Client: A tyrosine on a helix of my target, a bacterial FeS cluster biogenesis domain-containing protein, sits among the phenylalanines of a 74-residue minibinder. What does the site around it need?

The target is: MLTVSESALEQIAAYFKGKDVSPIRIFLNHGGCSGPSLGLALDDPKETDETIKVNDFTFTVDKALLQQVQPVNIDFRQYGFKIDCSVDFGGGCGSSCPSKGCCGS

The starting binder is: SDDARDFQAFIRIHNLAVDAVEKGSDEADRELVRLFKKNPSMADFFEANLDSLPALPEKVKAKLKEVIARAKAS

Predicted structure:
């Protein structure tokens, strides 16, 4: 299940003003020390993707990822874009990562 | 492609601008300058469309204007 707020849709629409609209991929971003998070990118749908239309936009996401993290909520607030999901991805390098040498070893 | 890169930068710029203002992050400020230099179309886009973008705080708008000016000056 994917929900996109009206404010998030307005920001995305502003980007596509004067451009051809492209599908938007929701993907898992592996952020190293800061841990994984969901991100947005332009990409064409793949055979393994689920496609979801919201207004005039098409969102694409890997079926397995969507099943794991749904419901997904994309919002835009004073804090910028926020993508919420059911899974807490935290803790790759941990929430208590020290100042030196924390990632990679 | 350029469009995929530009959209990811568009998203990151919003969140970096908030970090630079709310957290006083020097690293977010430097990354903003880098992104605008690497993506001058995004600098032009934000400059032209700041007033039409939804409800950004005044501090965030001011930060973006300042960073864009610095990126263009060099």
């Amino acid at each position: 299940m994917l929900t996109v707020s009206e404010s998030a849709l307005e920001q995305i629409a502003a980007y596509f003003k004067g451009k051809d609209v492209s599908p938007i991929r929701i993907f898992l971003n592996h952020g190293g020390c800061s841990g994984p998070s969901l991100g947005l990118a332009l990409d064409d749908p793949k055979e393994t993707d689920e496609t979801i239309k919201v207004n005039d936009f098409t969102f694409t996401v890997d079926k397995a990822l969507l099943q794991q993290v749904q419901p997904v909520n994309i919002d835009f607030r004073q804090y910028g874009f926020k993508i919420d999901c059911s899974v807490d991805f935290g803790g790759g390098c941990g929430s208590s990562c020290p100042s030196k040498g924390c990632c990679g070893s | 492609s350029d469009d995929a890169r530009d959209f990811q930068a568009f998203i990151r710029i919003h969140n970096l601008a908030v970090d630079a203002v709310e957290k006083g992050s020097d690293e977010a400020d430097r990354e903003l300058v880098r992104l605008f230099k690497k993506n001058p179309s995004m600098a032009d886009f934000f400059e032209a469309n700041l007033d039409s973008l939804p409800a950004l705080p005044e501090k965030v708008k001011a930060k973006l204007k300042e960073v864009i000016a610095r990126a263009k000056a060099s």

Consultant: That tyrosine is target Y15, met by binder F7, F10 and F45. The binder's first helix also runs across target L40 and F81, both in strands, toward the loop bearing Q78 and Y79. All the structures and effects discussed here are computed predictions, and none has been confirmed by experiment.

Client: The first step makes binder replacements V18H and L53M. What happens?

Consultant: Predicted affinity stays about level. Histidine rests against target Q78 and Y79 as valine does, and binder loop position 53 only grazes the target with either side chain. Binder H14 loses its hydrogen bond to target Q11. The starting sequence remains the working design, on which further replacements are made.

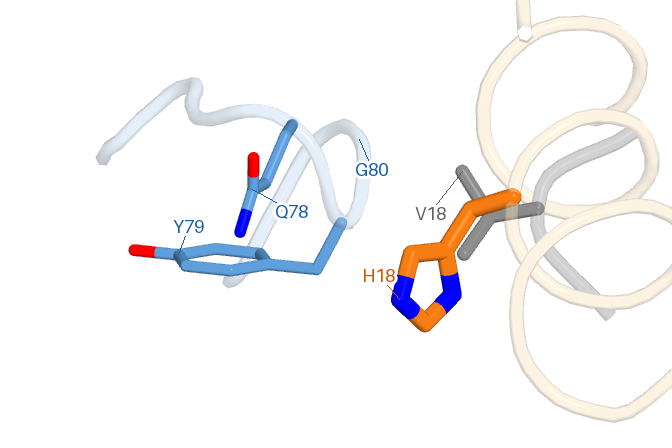
V18H is shown with the old side chain in gray, the new one in orange, and target Q78, Y79 and G80 in blue. The close-ups each come from a single predicted structure, whose polar contacts are dashed; the description keeps to bonds found in a majority of the models.

Client: What about F7A with F45L?

Consultant: Predicted affinity falls steeply, and both are discarded. Binder F7, on helix 1, lies against target Y15, I24, L40, A41 and L42, while F45 reaches Y15 from helix 3. The variant cannot be placed reliably, so its contacts are unknown. Stripping aromatic surface from this hydrophobic patch is a likely cause, though the replacements cannot be judged separately.

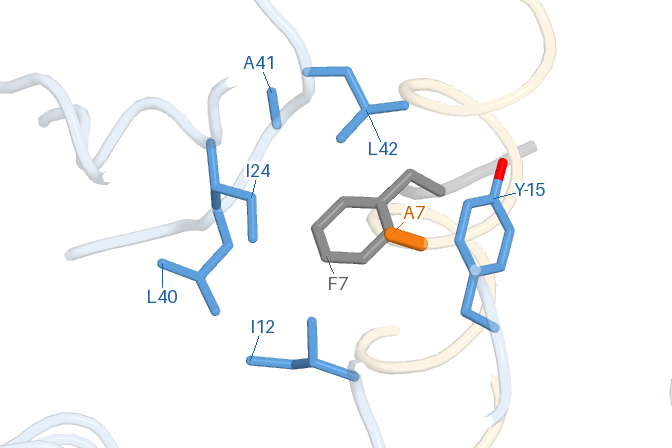
F7A is laid onto the earlier design's pose beside target I12, Y15, I24, L40, A41 and L42.

Client: And F7H with F10H?

Consultant: This pair is expected to reduce affinity greatly and is dropped. In the working design, binder F10 sits a turn along from F7, against target Q11, Y15 and F81. Again there is no trustworthy pose for the variant. Histidine is smaller and more polar than phenylalanine, which suggests that a ring alone is not enough in at least one of these positions.

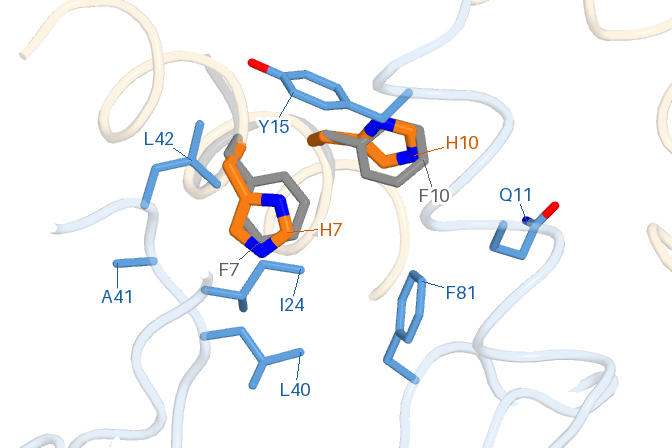
F7H and F10H are superimposed on the earlier pose, with target residues including Q11, Y15, L40 and F81.

Client: What does E22Q do by itself?

Consultant: It leaves predicted affinity much the same and is not kept. The glutamate on helix 1 has no lasting contact, whereas glutamine leans on target Y79. Meanwhile, binder P54 loses touch with target E10.

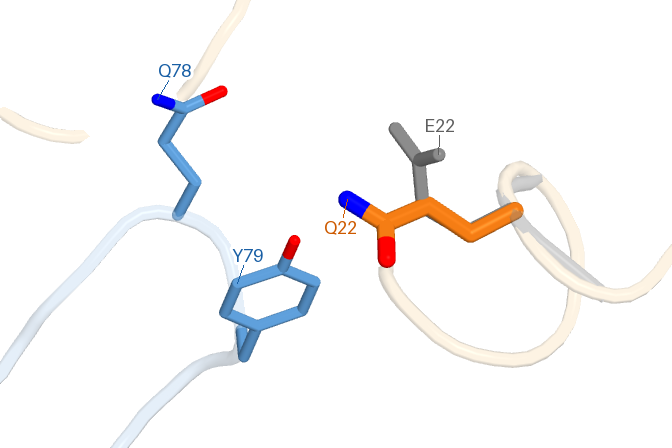
E22Q appears near target Q78 and Y79, with the old binder laid onto the new pose.

Client: How does D3A fare?

Consultant: Predicted affinity hardly moves, so D3 stays. This position near the start of helix 1 has a backbone hydrogen bond to target Y15, which alanine preserves. That may be why the side chain matters little here.

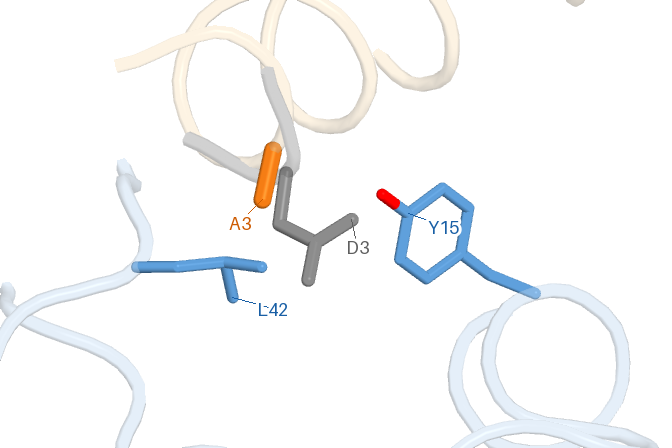
D3A is shown beside target Y15 and L42.

Client: The next step combines H14N, V18M and E22Q.

Consultant: Predicted affinity rises, and all three enter the working design. Binder N14 keeps the histidine's hydrogen bond to target Q11 and its contact with F76 and F81. Binder M18 still covers target Q78 and Y79 but now reaches F76 too, while binder Q22 just brushes Q78. A long, flexible, nonpolar side chain plausibly suits those aromatic rings, but this step does not isolate the methionine.

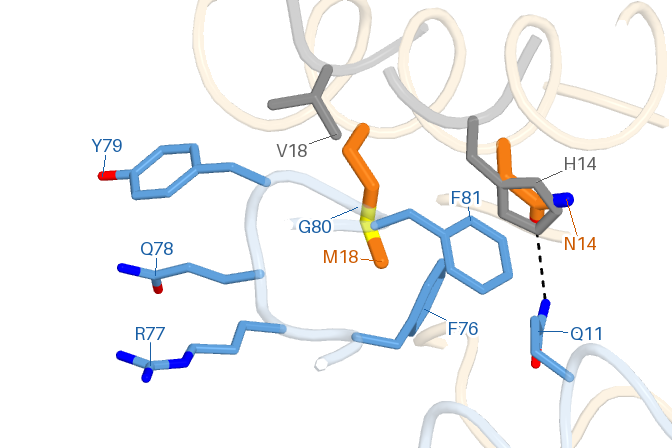
H14N and V18M face target Q11 and the stretch from F76 to F81.

Client: What follows from adding I11Q, D19M and L53M?

Consultant: Together they are expected to enhance affinity, and they are carried forward. The binder's new Q11 touches target F81, as isoleucine does, and adds a hydrogen bond to the backbone of target L40. Binder M19 settles against target Y79, where aspartate has no stable contact, and binder M53 meets target A14 just as leucine does. Either the added bond or the covering of Y79 could contribute.

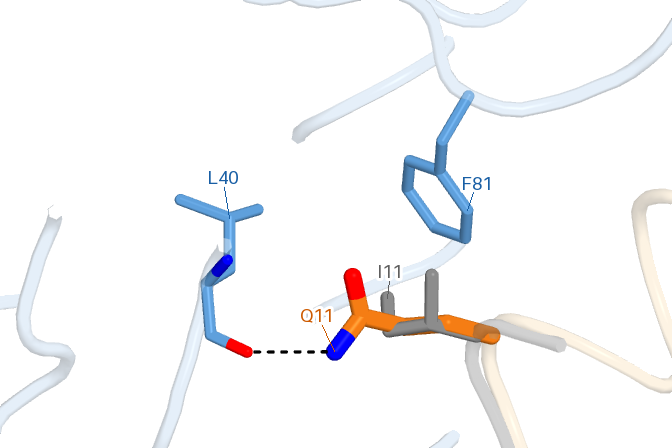
Binder I11Q is shown with target L40 and F81.

Client: How about Q8K, Q22S and F45Y?

Consultant: Predicted affinity falls, so none is retained. In the working design, binder Q8 forms a hydrogen bond with the backbone of target L40, but lysine finds no regular partner. Binder S22 gains a hydrogen bond to the target backbone at Q78, and binder Y45 bonds to it at A14 and Y15. New hydrogen bonds must repay the cost of displacing water, so these may not offset the loss at position 8.

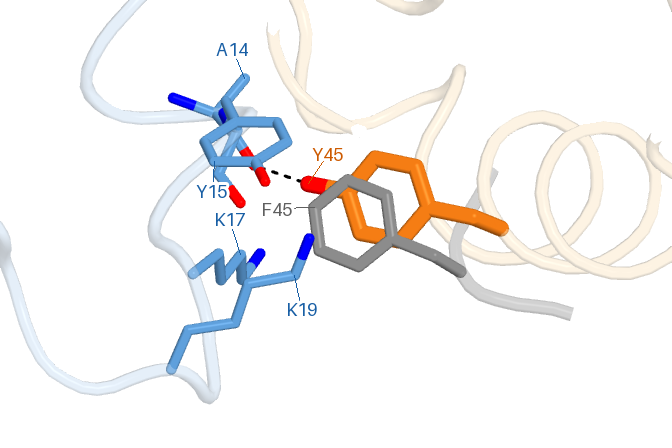
F45Y lies near target A14, Y15, K17 and K19.

Client: And A43L alone?

Consultant: No real change in affinity is predicted, and alanine stays. Neither side chain at this helix 3 position engages the target.

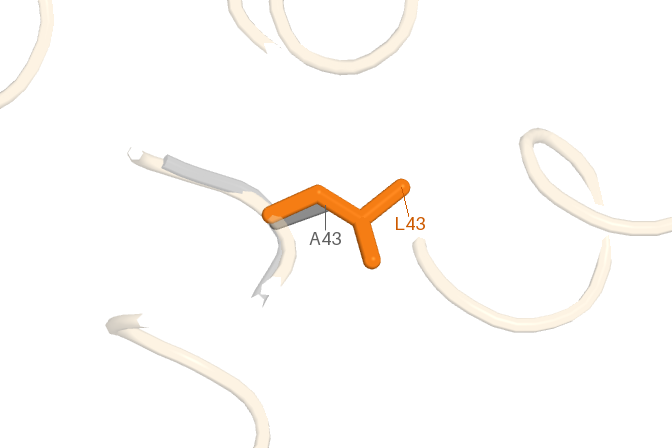
A43L is shown with no target residue close enough to draw.

Client: What comes of D6E, F7L and F10Y?

Consultant: The combination is expected to reduce affinity and is set aside. Binder D6 only skims target Y15, whereas E6 hydrogen-bonds to it and forms a salt bridge with target K19. Binder L7 keeps the phenylalanine's partners, and Y10 adds hydrogen bonding to target Q11. However, binder D3 and Q8 lose their bonds to target Y15 and L40, respectively. Those losses, a looser fit by leucine or the cost of burying a hydroxyl might outweigh the gains.

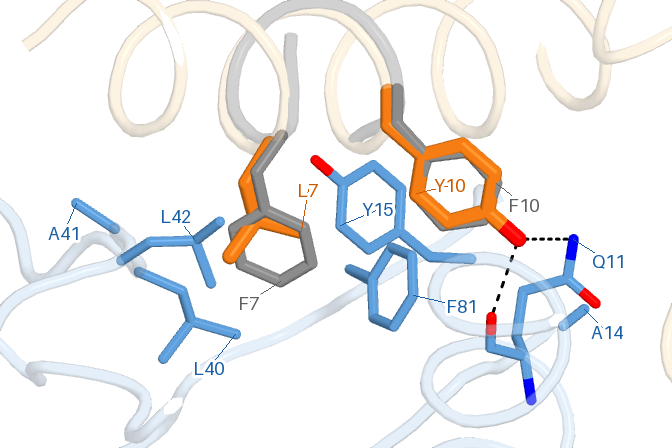
F7L and F10Y appear with target residues including Q11, Y15, L40 and F81, with the old binder laid onto the new pose.

Client: What about G24D with L50V?

Consultant: Predicted affinity rises, and both join the working design. These binder loop positions have no persistent target contact before or after. Elsewhere, binder M53 gains contact with target Q11, and binder S52 loses a hydrogen bond to target K17. The contacts do not explain the improvement.

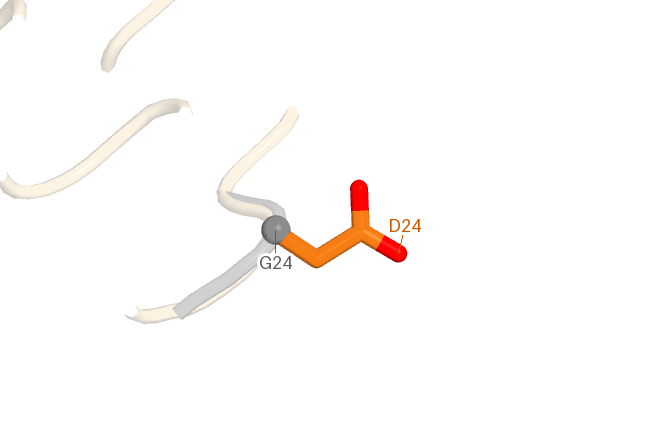
G24D is shown without target residues, as none lies near enough.

Client: Suppose the step is D3A, K23G and N39H.

Consultant: Then predicted affinity falls, and the working design stands. Binder A3 retains the backbone bond to target Y15, and binder loop position 39 stays off the interface. Glycine removes the contact of binder K23 with target Y79, which binder M19 also leaves. Uncovering that tyrosine, or loosening helix 1 with glycine, could be responsible, but the other replacements may share the blame.

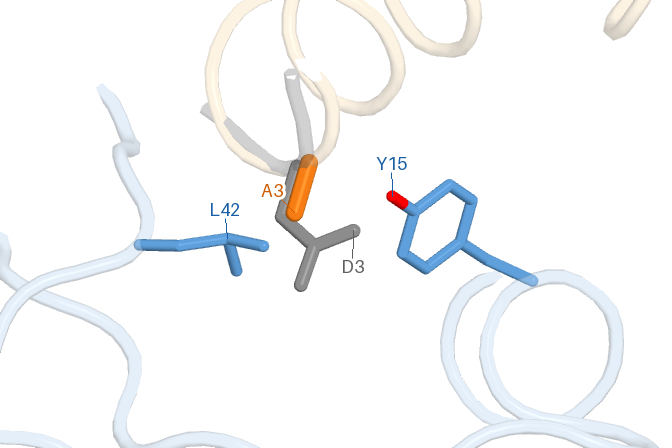
D3A is drawn next to target Y15 and L42.

Client: What is the effect of E58P?

Consultant: Expected affinity is essentially unchanged, and the replacement is left out. Neither glutamate nor proline at this helix 4 position holds a contact with the target.

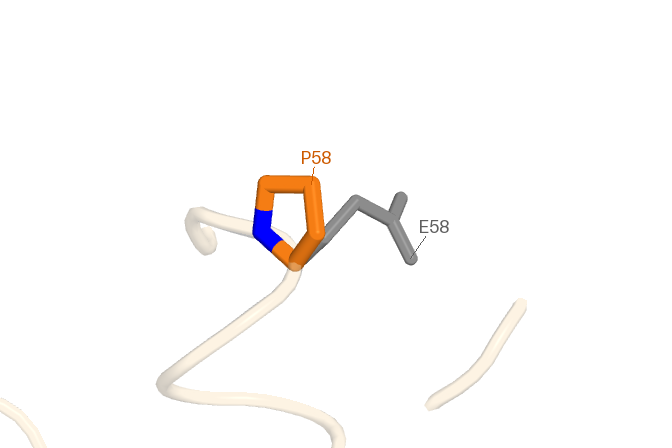
E58P has no target residue within drawing distance.

Client: And D26K?

Consultant: Predicted affinity holds about steady, so D26 remains. The charge reverses on helix 2, where neither residue has a consistent partner on the target.

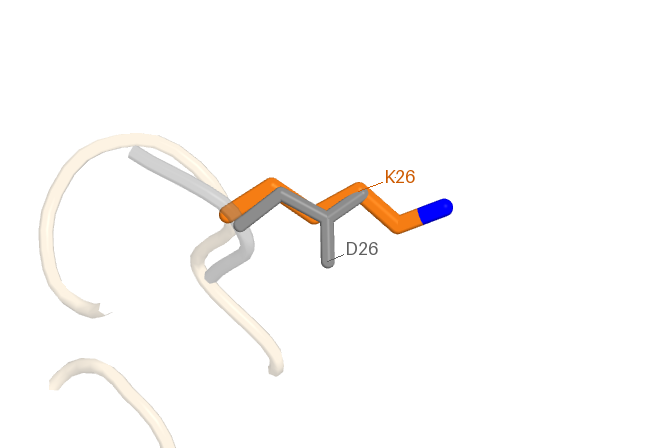
D26K appears with no target residue near enough to include.

Client: What happens with just D3A and N39H?

Consultant: These two are expected to reduce affinity, and neither is adopted. This time binder A3 loses the backbone bond to target Y15 and only brushes Y15 and L42. Binder position 39 still makes no firm contact. Since D3A alone is neutral, suspicion falls on N39H or the pairing, although that neutral result comes from the starting design.

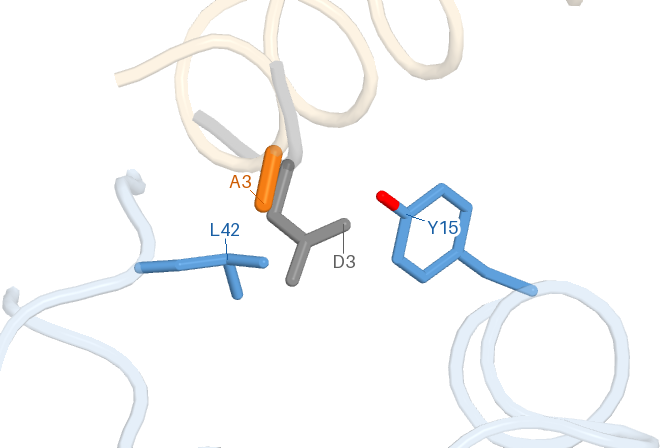
Target Y15 and L42 are shown alongside D3A.

Client: How does Q11L in the binder turn out?

Consultant: Predicted affinity rises, and leucine goes into the working design. It gives up glutamine's hydrogen bond to the target backbone at L40 and instead nestles against both L40 and F81. Binder F7 also regains target I24 and adds a backbone hydrogen bond to Y15. Here a single replacement earns the credit, and it suggests that this nonpolar patch prefers a well-fitted aliphatic side chain to an amide.

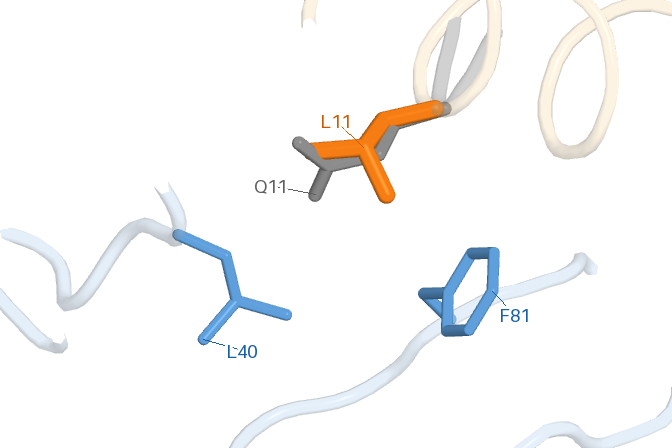
Binder Q11L sits beside target L40 and F81.

Client: And L11F with P54D?

Consultant: Predicted affinity falls sharply, so both are rejected. Binder F11 touches the same target residues as leucine, while D54 loses the loop proline's faint contact with target E10. Binder F7 loses its backbone bond to target Y15, and binder M19 and A55 part from target Y79 and S7, respectively. The bulkier ring may shift helix 1, or the loop may suffer from trading a rigid proline for a negative charge near target E10.

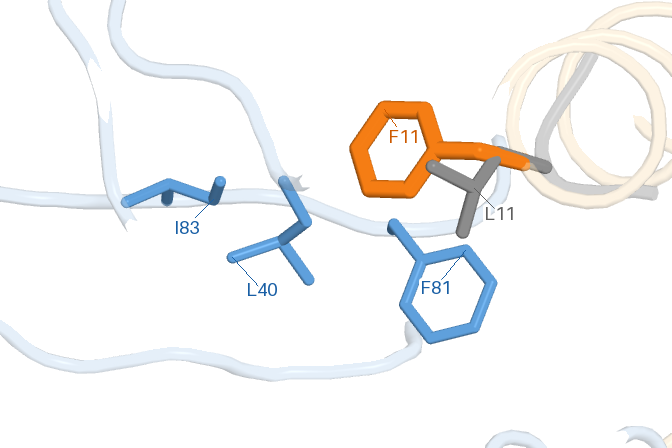
L11F is shown with target L40, F81 and I83.

Client: Which design is best overall?

Consultant: It is the working design carrying I11L, H14N, V18M, D19M, E22Q, G24D, L50V and L53M. Its predicted affinity is far above that of the start, and its interface is modelled with confidence.

Its sequence is: SDDARDFQAFLRINNLAMMAVQKDSDEADRELVRLFKKNPSMADFFEANVDSMPALPEKVKAKLKEVIARAKAS

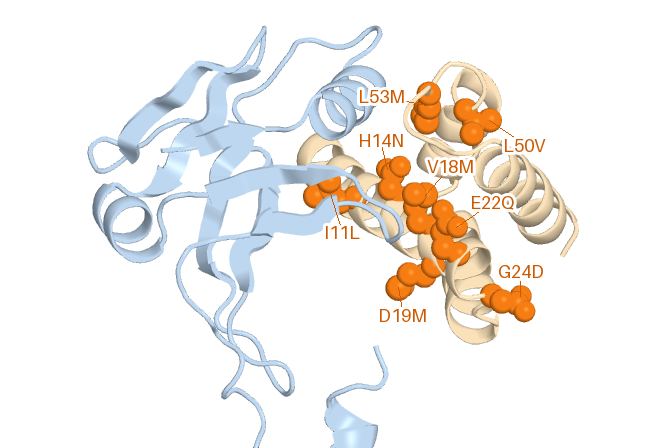
The whole final complex shows the target in pale blue and the binder in pale orange, with side chains that differ from the start as orange spheres.

Client: So what does this target want from a binder?

Consultant: The predictions favor a helix with a hydrophobic center: phenylalanines at binder positions 7 and 10 against target Y15 and the nearby strands, supported by binder F45, and leucine at 11 against target L40 and F81. Around that center they favor polar side chains with partners, with binder D3 bonding to target Y15, binder N14 to target Q11, and binder Q8 and N15 to the target backbone at L40 and F81.

Farther along, the favored design uses long side chains, binder M18, M19, Q22 and K23, to cover the target surface around F76, Q78 and Y79. Binder loop residues M53, A55 and L56 close in around target Q11. The individual contributions of these residues remain uncertain.

The predictions argue against smaller or more polar replacements for the central phenylalanines, lysine at 8, phenylalanine at 11, glycine at 23, histidine at 39 and aspartate at 54, though each warning comes from combined replacements. Overall, they favor close nonpolar packing over simply adding hydrogen bonds.